The target is an archaeal 4Fe-4S ferredoxin-type domain-containing protein.

Target sequence: MQIYRLKINKNTCIGCNICVTSCPINFNQLKEMGYLTQENAVILVKNGMAYDIFTEGRTHNCDGCGVCVKFCPVSAIKLELLES

Starting antibody Fv, numbered sequentially along its heavy (H:) and light (L:) chains: VH: EVQLVESGGGLVQPGGSLRLSCAASGFTFSESNMNWVRQAPGKGLEWVGEIDNPINGYTTHYAESVKGRFTISRDDSKNSLYLQMNSLKTEDTAVYYCARSVYVYTRGGSTYIYYIPWGQGTTVTVSS VL: DIVMTQTPLSLSVTPGQPASISCKSSQSLDDYPGYNDLNWVLQKPGQSPQRLIYEVSNRLSGVPDRFSGSGSGTDFTLKISRVEAEDVGVYYCMQDSWLLTFGQGTKLEIK

In silico complex, binder last:
Amino acid sequence: MQIYRLKINKNTCIGCNICVTSCPINFNQLKEMGYLTQENAVILVKNGMAYDIFTEGRTHNCDGCGVCVKFCPVSAIKLELLES
Amino acid sequence: EVQLVESGGGLVQPGGSLRLSCAASGFTFSESNMNWVRQAPGKGLEWVGEIDNPINGYTTHYAESVKGRFTISRDDSKNSLYLQMNSLKTEDTAVYYCARSVYVYTRGGSTYIYYIPWGQGTTVTVSS
Amino acid sequence: DIVMTQTPLSLSVTPGQPASISCKSSQSLDDYPGYNDLNWVLQKPGQSPQRLIYEVSNRLSGVPDRFSGSGSGTDFTLKISRVEAEDVGVYYCMQDSWLLTFGQGTKLEIK
């Protein structure tokens, strides 16, 4: 089972939302629903800080594509693969 | 079973160089972020540095105490992690451990747990 | 870097008595929605370090229930309800929210 998490460097993140809009999963949810919430997003910005969402209640999970890592202008995001 | 086996430690004079190796098995090494941790005699654990997986661009991060002197590398085809130590100082004397980064995740009522596996370490002694 | 500060650094306990170790981080370890990447590690004499507790309060398999962790944000605590001789060693808090850093360690000894 491939399980992914995004870690955020809180000291370098500038809250720009580039990761939120560049995530393909988030983008598809924006197209379908018109909005993002903790239930349908992979990554969001709150209080000027990006955070990943991997709680049991969300409907979509990070697939490990790495777009947010590549496009973060301050390199504040890393991808972690978890295995059981 | 997850295993990490460190090797390459030894006695070296100040200003010298040494290369440590870590052989990994039992997990998907090529997608894991990997760390070096050390422990000086009679002292606590100290993080040395990290090398990220290919998706993160093999990015490295180092503790301030070793920046510019130590280089972490990896060979994913051999499931191996390396630490090149240059310009060694007596304060670098320690047991060196490799470690995998670990997260906790709950999904569908099940909790998925990874731990930081610790080998026996390899000893580096820097003395004149 | 996230600095982890433990108190006390040394603790001498009569068998059967409780012990408490505090760990403070230089910045919040809160990860929305409420996860805290805080771990407790034990190094018994002559052994490699081993993790006891992950994500603040969850015991790894084989860890006795006399060990309990609590806290959030910047303040975390490990408690041992009744210290036994096998509990001797050095206890570290460790964060893995961003990179990996350890507290100074707390040496637990039996009186």

All structures and binding effects here were predicted rather than measured, so experiments might disagree.

## Variant 1: H:N56V

This substitution replaced the amide of H:Asn56 in CDR-H2 with a branched hydrocarbon. The starting design had no reliable pose on the target, so no contacts could be assigned to its residues. The variant was a poorer predicted binder and was dropped, with no structural explanation available.

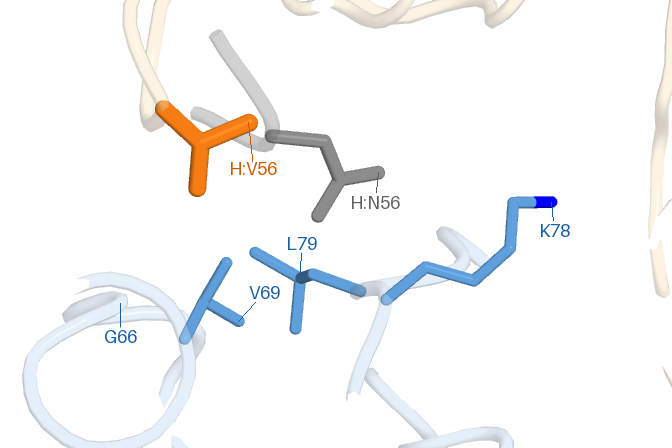
H:N56V near target Gly66, Val69, Lys78 and Leu79, with the old side chain in gray, the new one in orange and target residues in blue. Each close-up shows one of several predicted models, with close polar atoms joined by dashes; the text follows the consensus of the predictions, so the two can differ.

## Variant 2: L:W98Y

In CDR-L3, L:Trp98 became tyrosine, a smaller and more polar aromatic. The variant underperformed the starting design in silico, so tryptophan stayed.

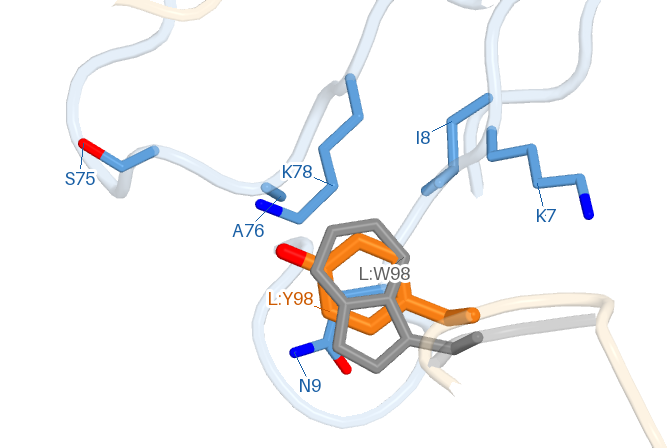
L:W98Y with target Lys7, Ile8, Asn9, Ser75, Ala76 and Lys78.

## Variant 3: H:D52A

Trimming H:Asp52 to alanine removed a negative charge from CDR-H2 and left only a methyl group. This was predicted to destabilize the complex and was not kept.

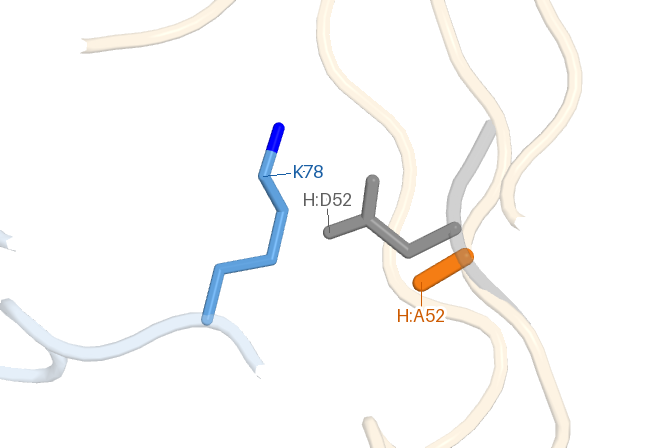
H:D52A beside target Lys78.

## Variant 4: L:W98L

Leucine in place of L:Trp98 kept the position hydrophobic but gave up the broad, flat ring system. The result was a predicted loss. With both smaller replacements falling short, tryptophan's size may have mattered.

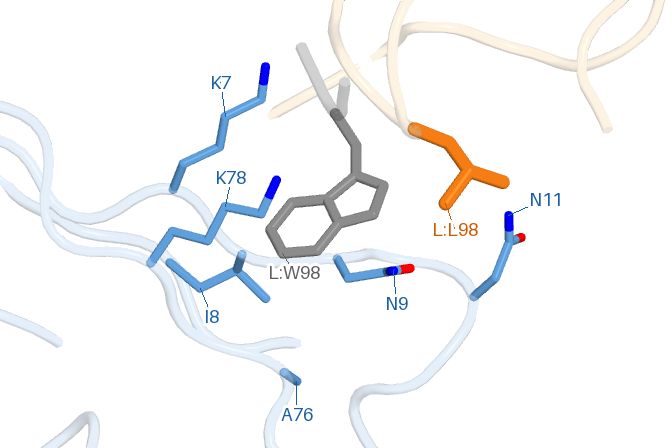
L:W98L with target Lys7, Ile8, Asn9, Asn11, Ala76 and Lys78.

## Variant 5: L:Y32F

This substitution removed only the hydroxyl of L:Tyr32 in CDR-L1. It made a poorer predicted binder than the starting design. That suggested a use for the hydroxyl, although no hydrogen-bond partner could be identified at this stage.

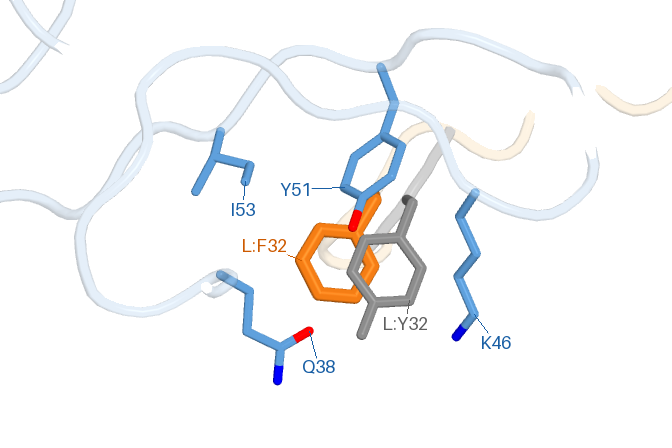
L:Y32F among target Gln38, Lys46, Tyr51 and Ile53.

## Variant 6: H:N33Q

Changing H:Asn33 in CDR-H1 to glutamine kept the amide and added one methylene. The variant underperformed in silico and was set aside. Perhaps the amide's reach mattered, but there was no dependable structure to check.

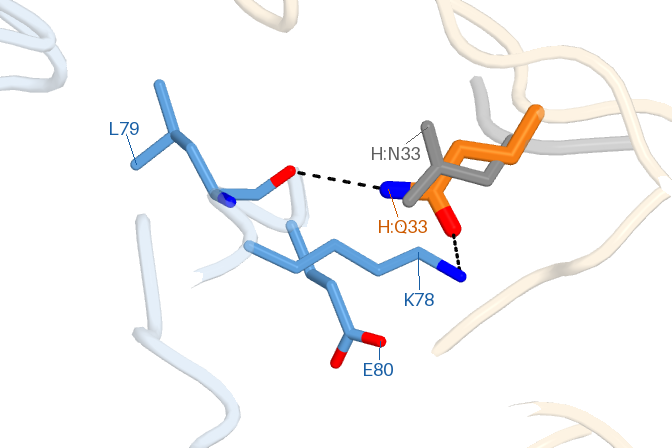
H:N33Q near target Lys78, Leu79 and Glu80.

## Variant 7: H:R100V

In CDR-H3, the long, positively charged H:Arg100 gave way to a short, neutral valine. Predicted binding was essentially unchanged, and the starting sequence remained the best design so far.

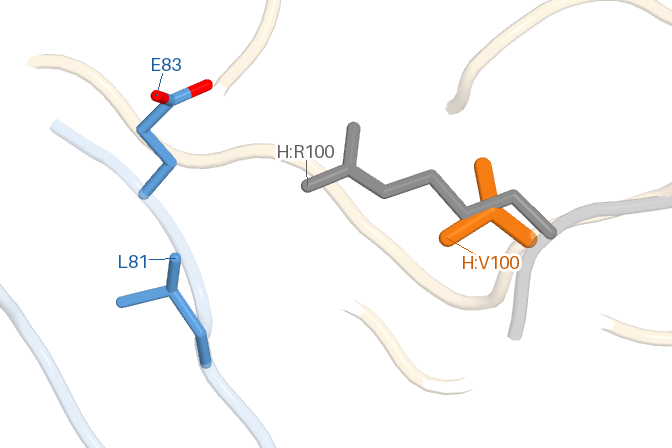
H:R100V with target Leu81 and Glu83.

## Variant 8: H:V104Y

Further along CDR-H3, H:Val104 became tyrosine, adding a ring and a hydroxyl. The substitution was predicted to stabilize the complex and was carried forward.

The antibody now had a well-defined pose. H:Tyr104 itself only grazed target Arg5, however, so its direct contacts did little to explain the gain. It may instead have influenced the shape of the loop.

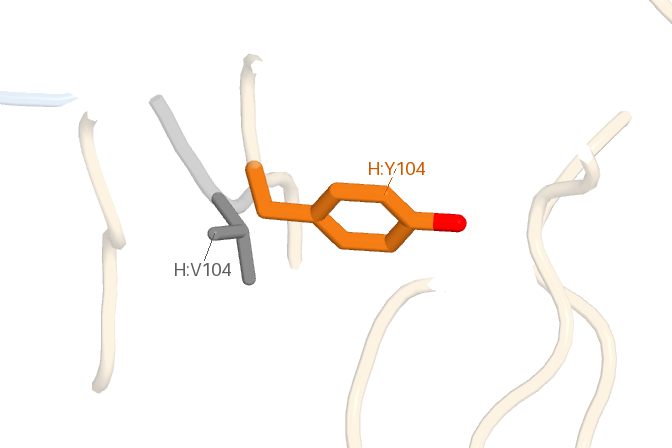
H:V104Y, with no target residue close enough to be drawn.

## Variant 9: L:W98Y with H:Tyr104 present

Tyrosine again replaced L:Trp98, which in the best design so far lay against target Lys7, Ile8, Asn9, Ala76 and Lys78. This time the predicted loss was large, and tryptophan was retained.

The variant could no longer be placed reliably on the target. Tryptophan's fused rings probably spanned these separate stretches of target chain in a way that neither tyrosine nor the earlier leucine could.

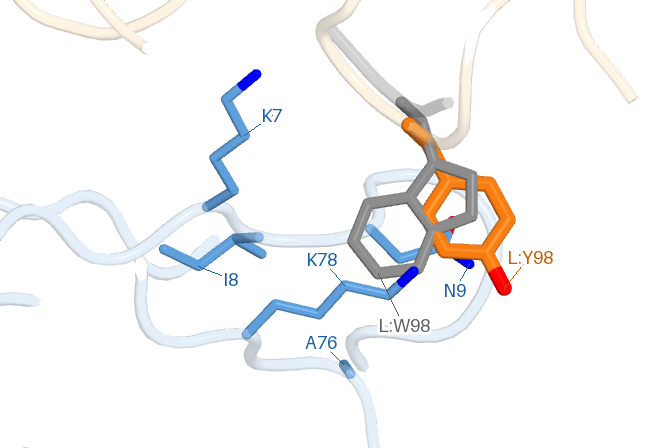
L:W98Y with target Lys7, Ile8, Asn9, Ala76 and Lys78.

## Variant 10: H:D52L

H:Asp52, which formed a salt bridge with target Lys78, was changed to leucine. The variant outperformed its parent in silico and became the best design so far.

H:Leu52 packed against the same lysine, and the pose shifted. H:Arg100 gained a salt bridge to target Glu83, while H:Glu31 left target Tyr4 and Leu81 to pack and hydrogen-bond with target Gln2. H:Thr28 also lost contact with target Leu81.

Lysine has a long hydrocarbon stem beneath its charge. Leucine plausibly covered that stem where alanine had been too small, although the wider rearrangement may also have contributed.

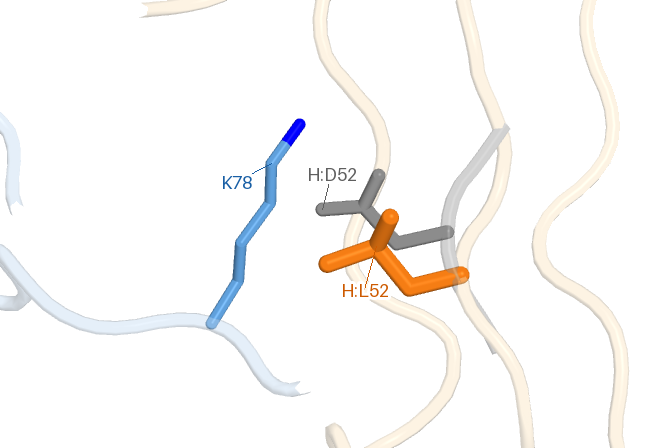
H:D52L beside target Lys78.

## Variant 11: L:P33N

L:Pro33 in CDR-L1 had no consistent contact with the target and was replaced by asparagine. Predicted binding stayed about level, so proline was kept.

L:Asn33 hydrogen-bonded to the backbone of target Asp52 and Phe54 and rested against Phe54. Elsewhere, H:Arg107 met target Glu56, L:Ser28 made a backbone hydrogen bond with target Lys10, and L:Asp31 paired with target Arg5. But H:Tyr103 lost its hydrogen bond to target Lys7, and L:Tyr32 let go of target Gln38. The gains and losses apparently cancelled.

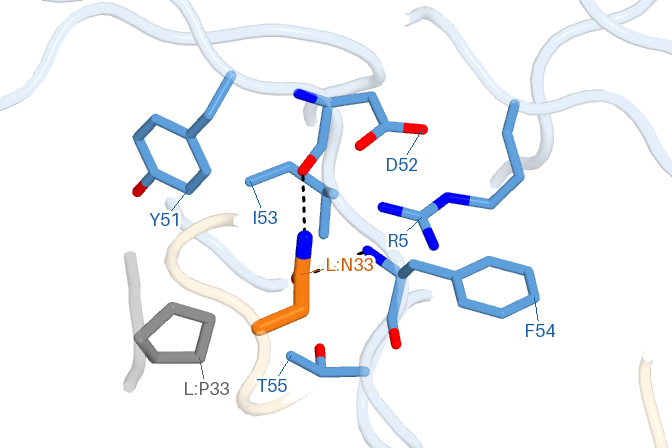
L:P33N near target Arg5 and the stretch from Tyr51 to Thr55.

## Variant 12: H:I55N/H:Y104R/L:D96Q

Three substitutions came together. Beforehand, H:Ile55 packed against target Tyr4 and Gly64, H:Tyr104 now lay against target Glu83, and L:Asp96 made a backbone hydrogen bond with target Lys7. The combination gave a predicted gain, and all three were carried forward.

H:Asn55 stayed against target Gly64 and added a hydrogen bond to its backbone. H:Arg104 formed a salt bridge with target Glu83, L:Gln96 preserved the backbone bond, and H:Glu31 regained contact with target Leu81. Better polar pairing at the heavy-chain sites was a plausible cause, but no substitution was tested alone.

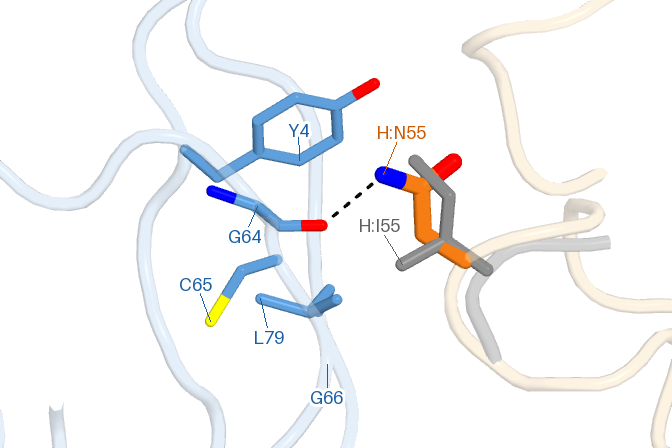
H:I55N with target Tyr4, Gly64, Cys65, Gly66 and Leu79.

## Variant 13: H:R100K

H:Arg100, salt-bridged to target Glu83, was exchanged for lysine, which carries the same charge. The variant was a much poorer predicted binder and was discarded.

H:Lys100 kept the salt bridge, but H:Ser101 lost its hydrogen bond to target Glu80, and H:Val102 came away from target Leu81. H:Glu50 also ended up near the like charge of target Glu80. New salt bridges from L:Asp31 to target Arg5 and Lys7 did not compensate.

Arginine's broad guanidinium group may have held CDR-H3 in register in this pose. Valine had been tolerated here, but that was before a defined pose had emerged.

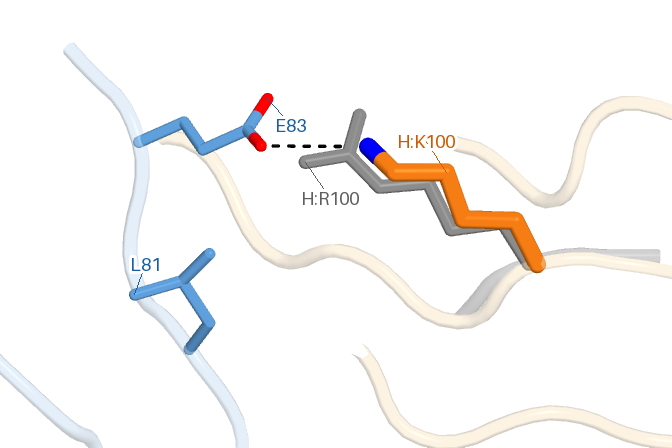
H:R100K with target Leu81 and Glu83.

## Variant 14: H:N56I

Isoleucine replaced H:Asn56, which sat against target Lys78 and Leu79 and hydrogen-bonded to the Leu79 backbone. The change was predicted to destabilize the complex severely, so asparagine stayed.

No trustworthy pose remained. Like the valine tried earlier, isoleucine is branched and has no side-chain group for hydrogen bonding, which suggested that this position depended on the amide.

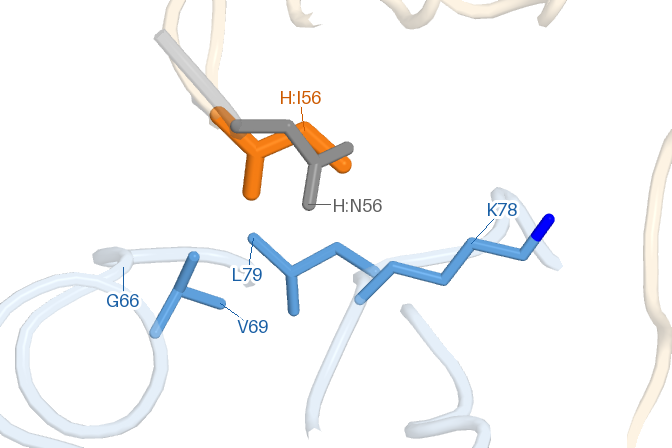
H:N56I laid onto the earlier design's pose, near target Gly66, Val69, Lys78 and Leu79.

## Variant 15: H:G57Y

H:Gly57 in CDR-H2, which made no lasting target contact, became tyrosine. This produced a better predicted binder, which took over as the best design so far.

H:Tyr57 packed against target Gly66 and against Val69 and Lys70 in the adjoining helix, and it hydrogen-bonded to the Gly66 backbone. The likely benefit was reaching surface that glycine could not, without costing contacts elsewhere.

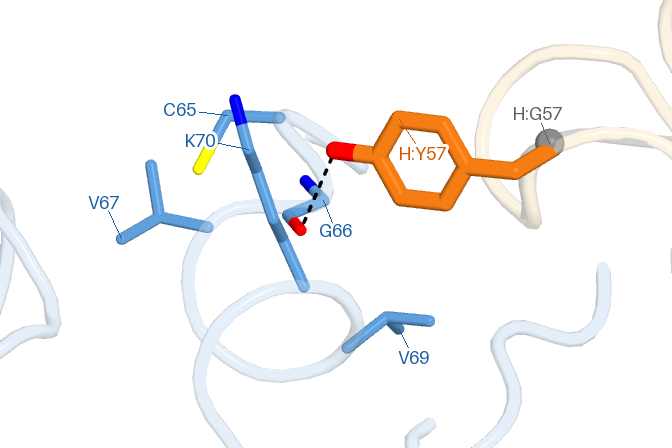
H:G57Y with target Cys65, Gly66, Val67, Val69 and Lys70.

## Variant 16: L:D37T

L:Asp37 in CDR-L1 formed a salt bridge with target Lys7 and was changed to neutral threonine. A large predicted loss followed, and aspartate was retained.

L:Thr37 found no regular partner on the target. L:Trp98 also lost its packing against target Lys7, and the hydrogen bonds from L:Ser28 to target Lys10 and H:Ser101 to target Glu80 disappeared. The aspartate probably both balanced the lysine's charge and positioned it for neighboring contacts.

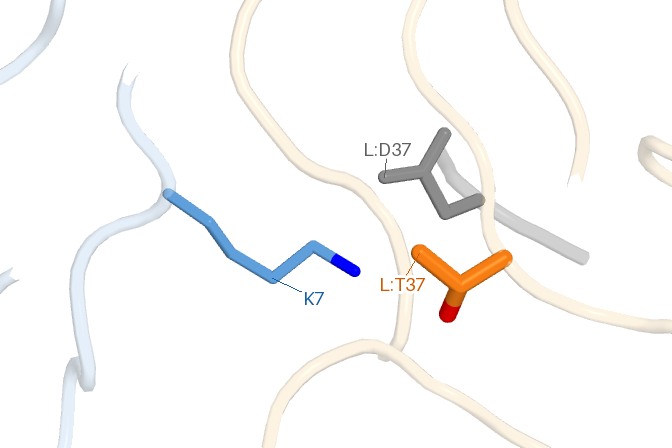
L:D37T beside target Lys7.

## The resulting design

The best design overall was variant 15, carrying H:D52L/H:I55N/H:G57Y/H:V104R/L:D96Q. It was a far better predicted binder than the starting antibody, with a confidently modelled interface.

Final sequence: VH: EVQLVESGGGLVQPGGSLRLSCAASGFTFSESNMNWVRQAPGKGLEWVGEILNPNNYYTTHYAESVKGRFTISRDDSKNSLYLQMNSLKTEDTAVYYCARSVYRYTRGGSTYIYYIPWGQGTTVTVSS VL: DIVMTQTPLSLSVTPGQPASISCKSSQSLDDYPGYNDLNWVLQKPGQSPQRLIYEVSNRLSGVPDRFSGSGSGTDFTLKISRVEAEDVGVYYCMQQSWLLTFGQGTKLEIK

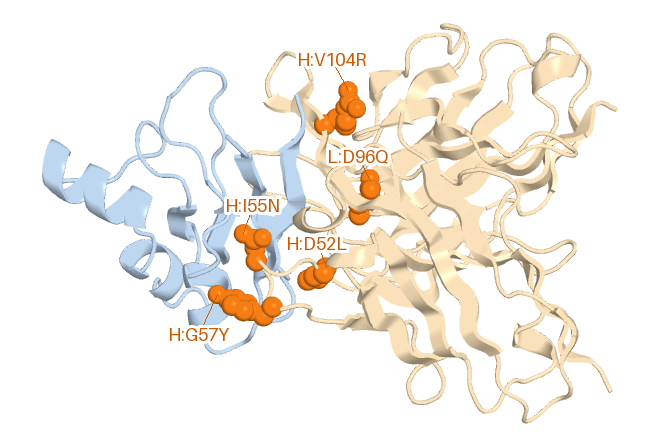
The whole final complex, with the target in pale blue, the binder in pale orange and side chains that differ from the start as orange spheres.

## What this target wants

The predictions favored a heavy chain running along the target strand from Lys78 to Glu83. Target Lys78 took a salt bridge from H:Glu50 and nonpolar packing from H:Leu52. The short amides of H:Asn33 and H:Asn56 bonded to the backbone of target Leu79, while H:Arg100 and H:Arg104 paired with target Glu83. H:Tyr103 and H:Tyr105 added packing and backbone-to-backbone hydrogen bonds, though neither was varied. A tyrosine at H:57 extended the interface onto the nearby helix.

On the light chain, the predictions favored an acid at L:37 and tryptophan at L:98, both engaging target Lys7. They also preferred tyrosine to phenylalanine at L:32, which hydrogen-bonded to target Gln38 in the final design.

The changes to avoid, by the same predictions, were branched hydrophobics at H:56, a longer amide at H:33, alanine at H:52, lysine at H:100, smaller side chains at L:98 and loss of the charge at L:37. Even conservative swaps could be costly at established contacts, and new contacts were no guarantee of better predicted binding when existing ones were lost.